The target is the FlgN protein from Lactobacillales.

Target sequence: MTEREFERQLQRFFRLLVKEKEYLIKGQGEKLIELVEKKEGFVPVIESYEGNLTDKCRELIQQIQRQQQENLLLTEQALSYQKTLMDAVKDNIQPAANTYSKYTEKATVQTAIIDQKI

Starting nanobody, numbered sequentially along the chain: QVQLVESGGGLVQPGGSLRLSCAASGFSIRMSAMTWVRQAPGKGPEWIATISILGDLYYDDSTKGRFTISRDNAKNTLYLQMTSLKPEDTALYYCAKGFLFLVAHRVGYLDYRGPGTQVTVSS

Every structure here is predicted, and every verdict on binding is computed from those models rather than measured.

## Round 1: I53V

We begin in the binder's CDR2 with I53V, at an isoleucine that has no lasting contact with the target. Predicted binding is improved. The nanobody settles a little differently, with V53 against target I61, so the shorter side chain may let this loop sit closer to the helix. I53V joins the parent sequence, the design we build on.

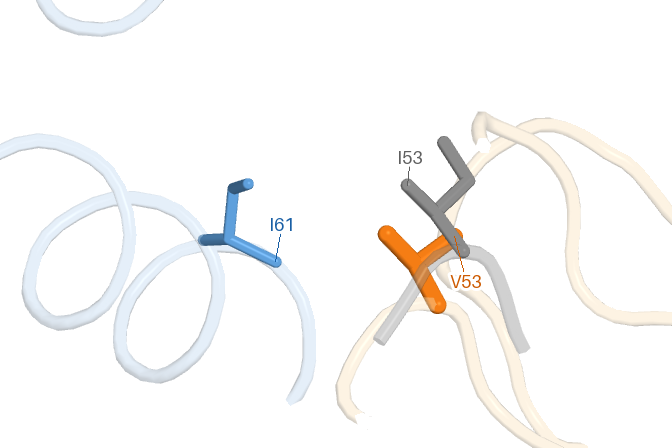
I53V beside target I61, with the old side chain in gray, the new one in orange and the target residue in blue. These views use one predicted model apiece and draw its polar contacts as dashes; a bond that most other predictions lack is treated as absent in the text.

## Round 2: S32Y

Next comes S32Y in CDR1, where the serine only grazes target E47. This edit improves predicted binding. The tyrosine both lies against E47 and hydrogen-bonds to it, a pairing that probably explains the gain. As the binder adjusts, its M31, F99 and L100 pick up hydrophobic contacts, although its K97 loses a salt bridge to target E47. The parent sequence now carries I53V and S32Y.

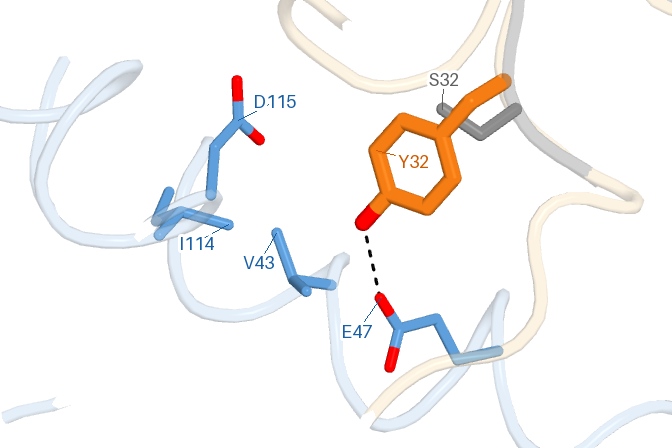
S32Y with target V43, E47, I114 and D115.

## Round 3: S52K

Back in CDR2, S52K replaces a serine that brushes target Q65. Predicted binding is sharply reduced. The lysine finds no stable partner, and the binder moves, drawing its F99 away from target F13, K39 and V43. A long, charged side chain may be hard to accommodate here, so we keep serine.

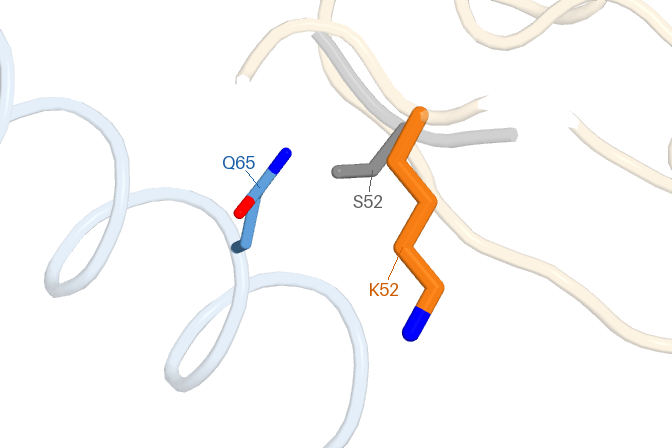
S52K near target Q65.

## Round 4: F99Y

In CDR3, F99Y adds a hydroxyl to a ring resting against target F13, K39, V43 and I114. Predicted binding is essentially unchanged. Tyrosine keeps most of that packing, gives up I114 and hydrogen-bonds to the backbone of K39. The gain and loss plausibly cancel, and the parent sequence keeps phenylalanine.

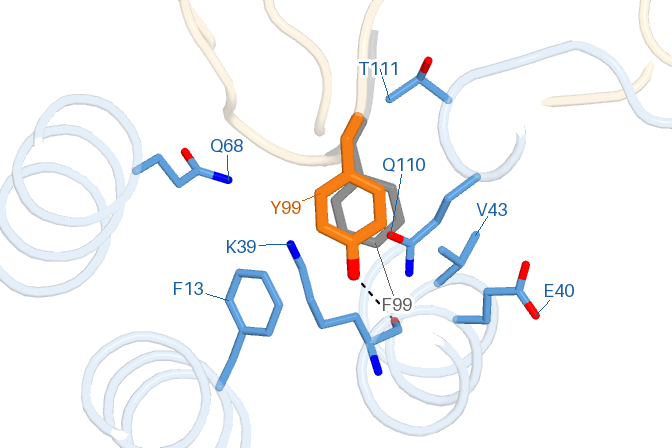
F99Y among target residues including F13, K39 and V43.

## Round 5: D111S

D111S removes a CDR3 aspartate that sits against target D115, despite their like charges, and hydrogen-bonds to the backbone of target Q116. The result is greatly reduced predicted binding. Serine holds neither contact, and binder F99 loses packing as the nanobody moves. The aspartate's contacts seem to outweigh any repulsion, and it stays.

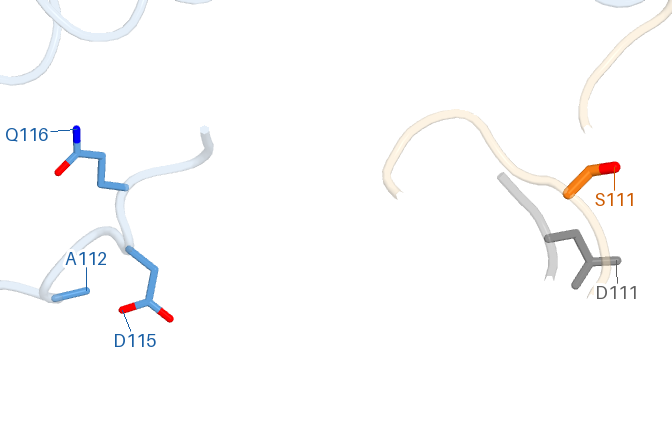
D111S with target A112, D115 and Q116.

## Round 6: R106I

Now take R106I, at a CDR3 arginine that forms a salt bridge with target E76. Predicted binding is heavily reduced. Isoleucine makes no lasting contact, and although the repositioned binder gains some contacts elsewhere, its F99 loses packing. The charge pair probably helps hold CDR3 in place, so arginine remains.

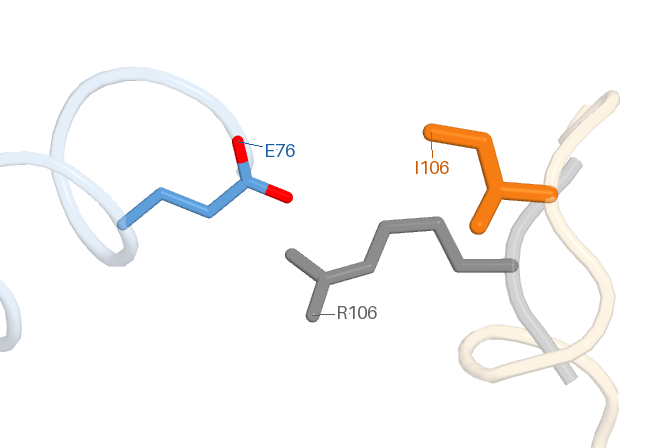
R106I opposite target E76.

## Round 7: R30S

R30S shortens a CDR1 arginine that hydrogen-bonds to the backbone of Y49 and G51, in a target loop. Here predicted binding is strongly reduced, and the edit is dropped. The variant cannot be placed reliably on the target, so we can only infer that serine is too short to supply those bonds.

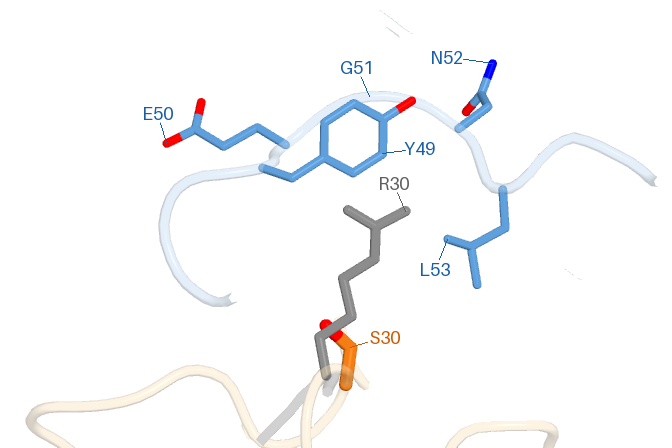
R30S laid onto the parent's pose, beside target Y49 through L53.

## Round 8: F101H

With F101H we change a CDR3 ring nestled among target L10, F13, I46, I61 and I64. The edit reduces predicted binding by a wide margin. No dependable binding arrangement emerges, but a smaller, more polar ring would likely suit this hydrophobic patch poorly. We retain phenylalanine.

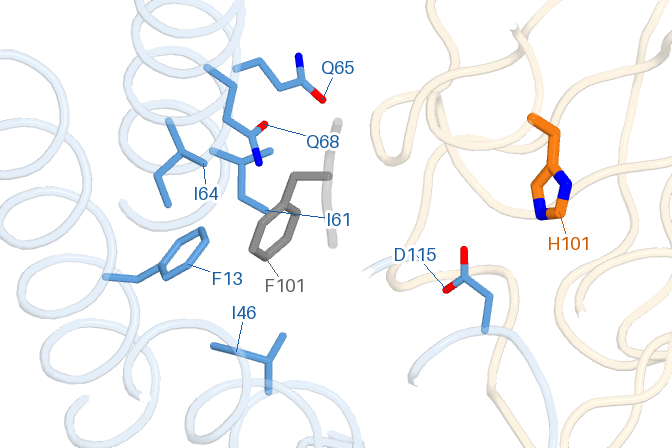
F101H overlaid on the parent's pose, with target residues including F13, I46, I61 and I64.

## Round 9: R30Y

R30Y puts an aromatic ring in place of the CDR1 arginine that bonds to the target backbone at Y49 and G51. Predicted binding is far reduced, and the binder's placement is uncertain. Neither serine nor tyrosine substitutes, suggesting that arginine's reach, charge or hydrogen-bond donors matter more than bulk. Arginine stays.

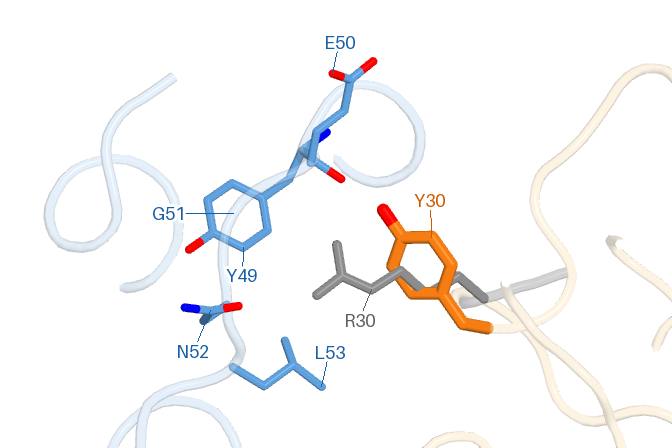
R30Y superimposed on the parent's pose, near target Y49 through L53.

## Round 10: Y32F

Y32F takes the hydroxyl off the CDR1 tyrosine that lies against target E47 and hydrogen-bonds to it. We see a large reduction in predicted binding. Phenylalanine touches target V43 and E47, but the hydrogen bond is gone and the binder reorients. The hydroxyl appears important beside this acidic residue, and we keep it.

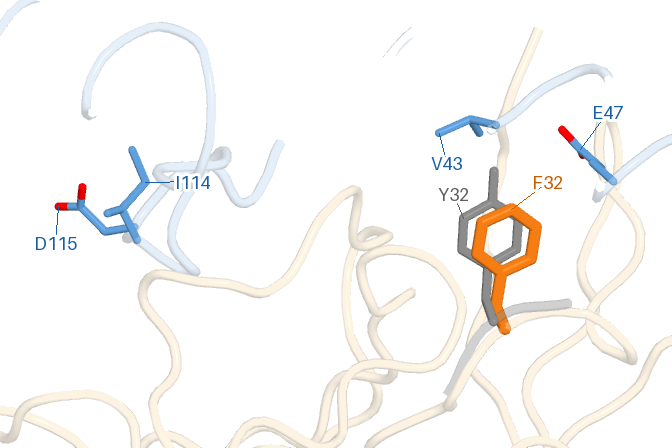
Y32F with target V43, E47, I114 and D115.

## Round 11: Y32L

Y32L exchanges that same tyrosine, the partner of target E47, for an aliphatic side chain. Predicted binding is reduced, so the parent sequence stands. Leucine still meets E47 but cannot hydrogen-bond to it, which is the likely cost. The contacts do not clearly explain why it fares better than phenylalanine.

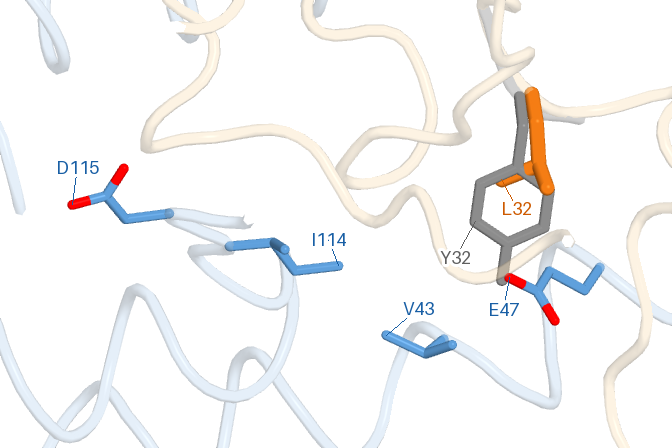
Y32L beside target V43, E47, I114 and D115.

## Round 12: V53Q

In CDR2, V53Q replaces the valine that leans on target I61. Predicted binding is markedly reduced, and valine remains. Glutamine keeps the I61 contact and even adds a hydrogen bond to target Q65, but the binder moves and its M31 and F99 lose hydrophobic contacts. Since valine also beats isoleucine, compactness may be what counts here.

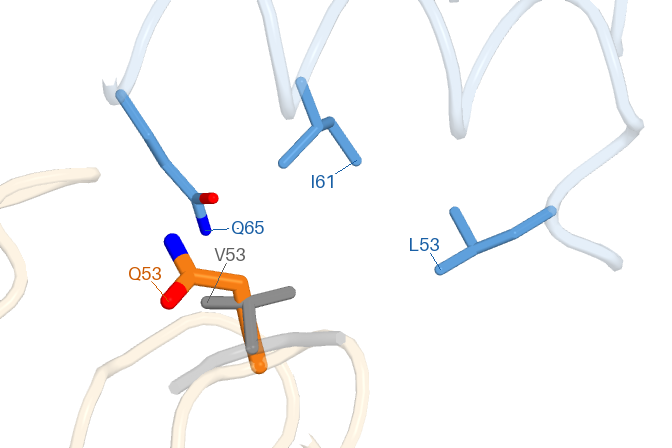
V53Q with target L53, I61 and Q65.

## Round 13: Y32N

Y32N brings a small amide to the CDR1 site where tyrosine offers target E47 both a ring and a hydrogen bond. This reduces predicted binding. Asparagine preserves the bond but not the packing, and binder L100 and F101 lose touch with target F42 and F13, respectively. The site seems to need both features, so we stay with tyrosine.

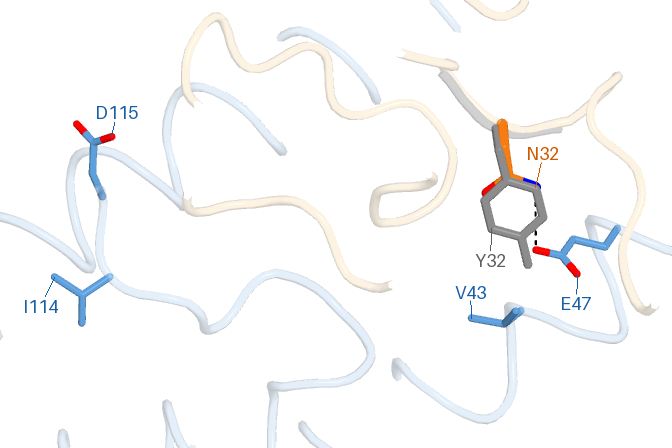
Y32N near target V43, E47, I114 and D115.

## Round 14: L100N

L100N alters a CDR3 leucine whose side chain meets target F42, V43 and I46 while its backbone bonds to target Q68. Predicted binding is severely reduced. Asparagine trades all of this for a hydrogen bond to target E47, and binder Y32 no longer lies against that glutamate. A polar contact apparently cannot repay the lost hydrophobic burial. Leucine is kept.

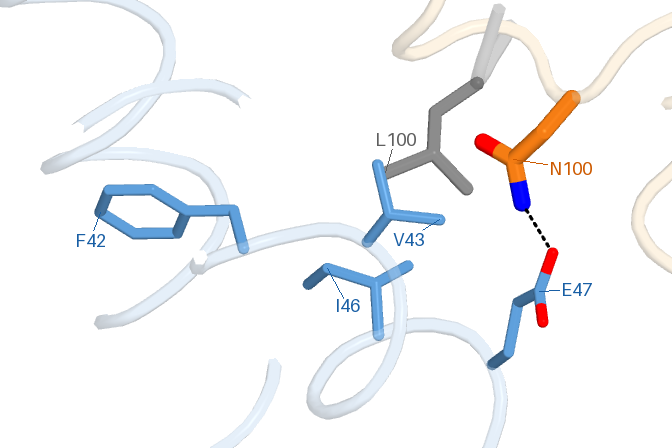
L100N with target F42, V43, I46 and E47.

## Round 15: D111G

D111G strips the side chain from the CDR3 aspartate that contacts target D115 and the backbone of Q116. That leaves predicted binding greatly reduced. Like serine, glycine has no persistent partner, and binder F99 again loses packing, now along with M31. Aspartate, which we retain, may steady the orientation of the whole nanobody.

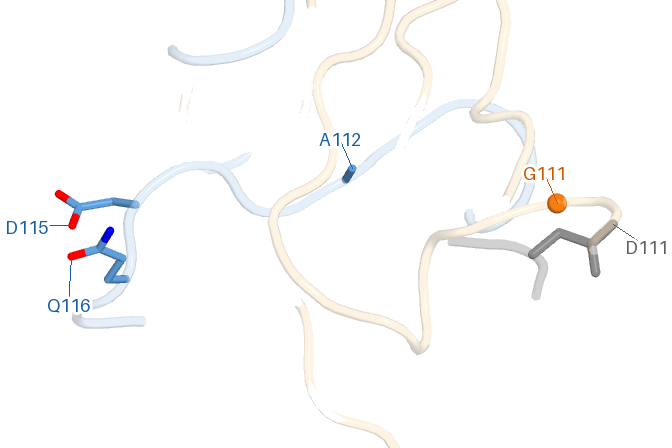
D111G beside target A112, D115 and Q116.

## Round 16: Y109V

Consider Y109V, at a CDR3 tyrosine that rests on target L72 and hydrogen-bonds to target E76. Predicted binding is reduced. Valine touches target L72 and A112, but the E76 bond disappears, and binder F99 loses contacts in the altered pose. The new contacts probably compensate only in part, and the edit is set aside.

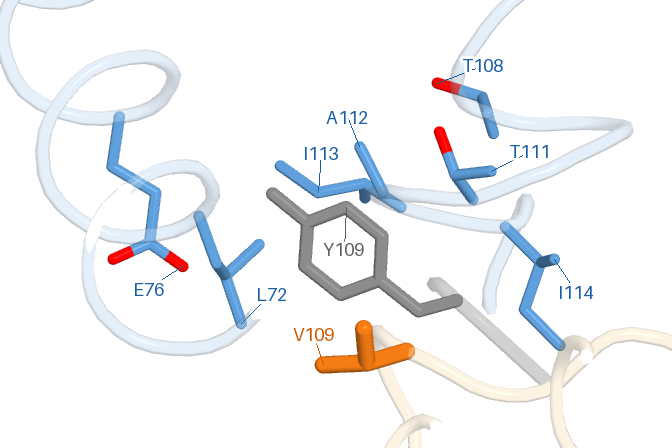
Y109V among target residues including L72, E76 and A112.

## Round 17: L54R

L54R introduces a charge at a CDR2 leucine lying along target R58, I61 and Q62. Predicted binding is steeply reduced. There is no trustworthy model of this complex, but repulsion from target R58 and poorer packing against I61 are plausible causes. The parent sequence keeps leucine.

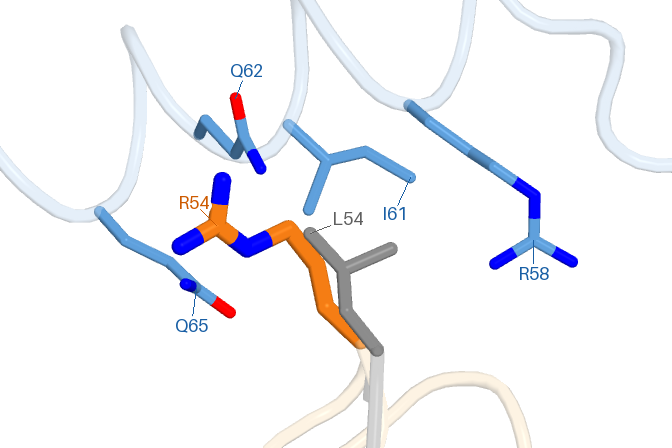
L54R laid onto the parent's pose, with target R58, I61, Q62 and Q65.

## Round 18: G98N

G98N adds a side chain to a CDR3 glycine that just skims target T111 and D115. The reduction in predicted binding is large, and glycine stays. Asparagine gains no firm contact, while its binder neighbor F99 comes away from target F13 and K39. Glycine may permit a loop shape that keeps that ring seated.

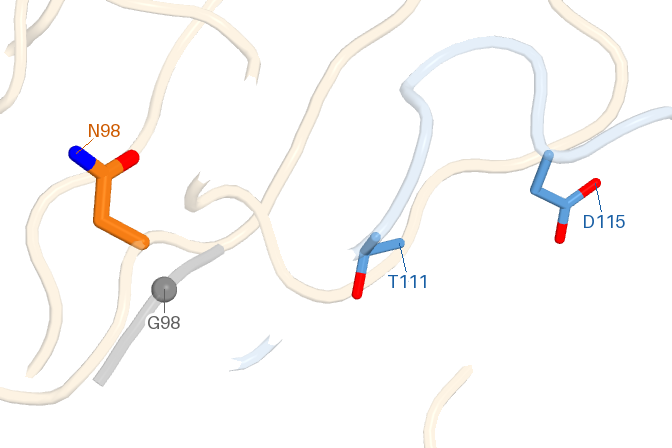
G98N near target T111 and D115.

## What this target wants

The best design overall carries I53V and S32Y, and its predicted binding is greatly improved over the start, with a confidently modelled interface.

Final sequence: QVQLVESGGGLVQPGGSLRLSCAASGFSIRMYAMTWVRQAPGKGPEWIATISVLGDLYYDDSTKGRFTISRDNAKNTLYLQMTSLKPEDTALYYCAKGFLFLVAHRVGYLDYRGPGTQVTVSS

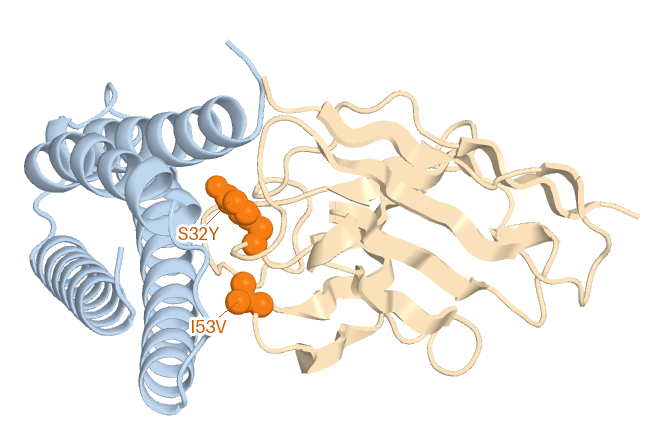
The whole final complex, with the target in pale blue, the binder in pale orange and the side chains changed by I53V and S32Y as orange spheres.

The predictions favor a hydrophobic CDR3 core, with binder F99, L100 and F101 covering the target helices around F13, V43, I46 and I61. Tyrosine is tolerated at binder position 99, and glycine is preferred at 98. In CDR2, they favor a small S52, a compact V53 and a nonpolar L54.

Around that core, they favor specific polar partners: binder R30 for the target's loop backbone, binder Y32 with both ring and hydroxyl for target E47, binder R106 and Y109 for target E76, and binder D111 for the backbone of target Q116.

They argue against polar replacements at binder positions 100 and 101, long positive side chains at 52 and 54, and trimming those polar partners, even one beside a like charge. In these models, a new hydrogen bond does not pay when it comes at the expense of the hydrophobic core.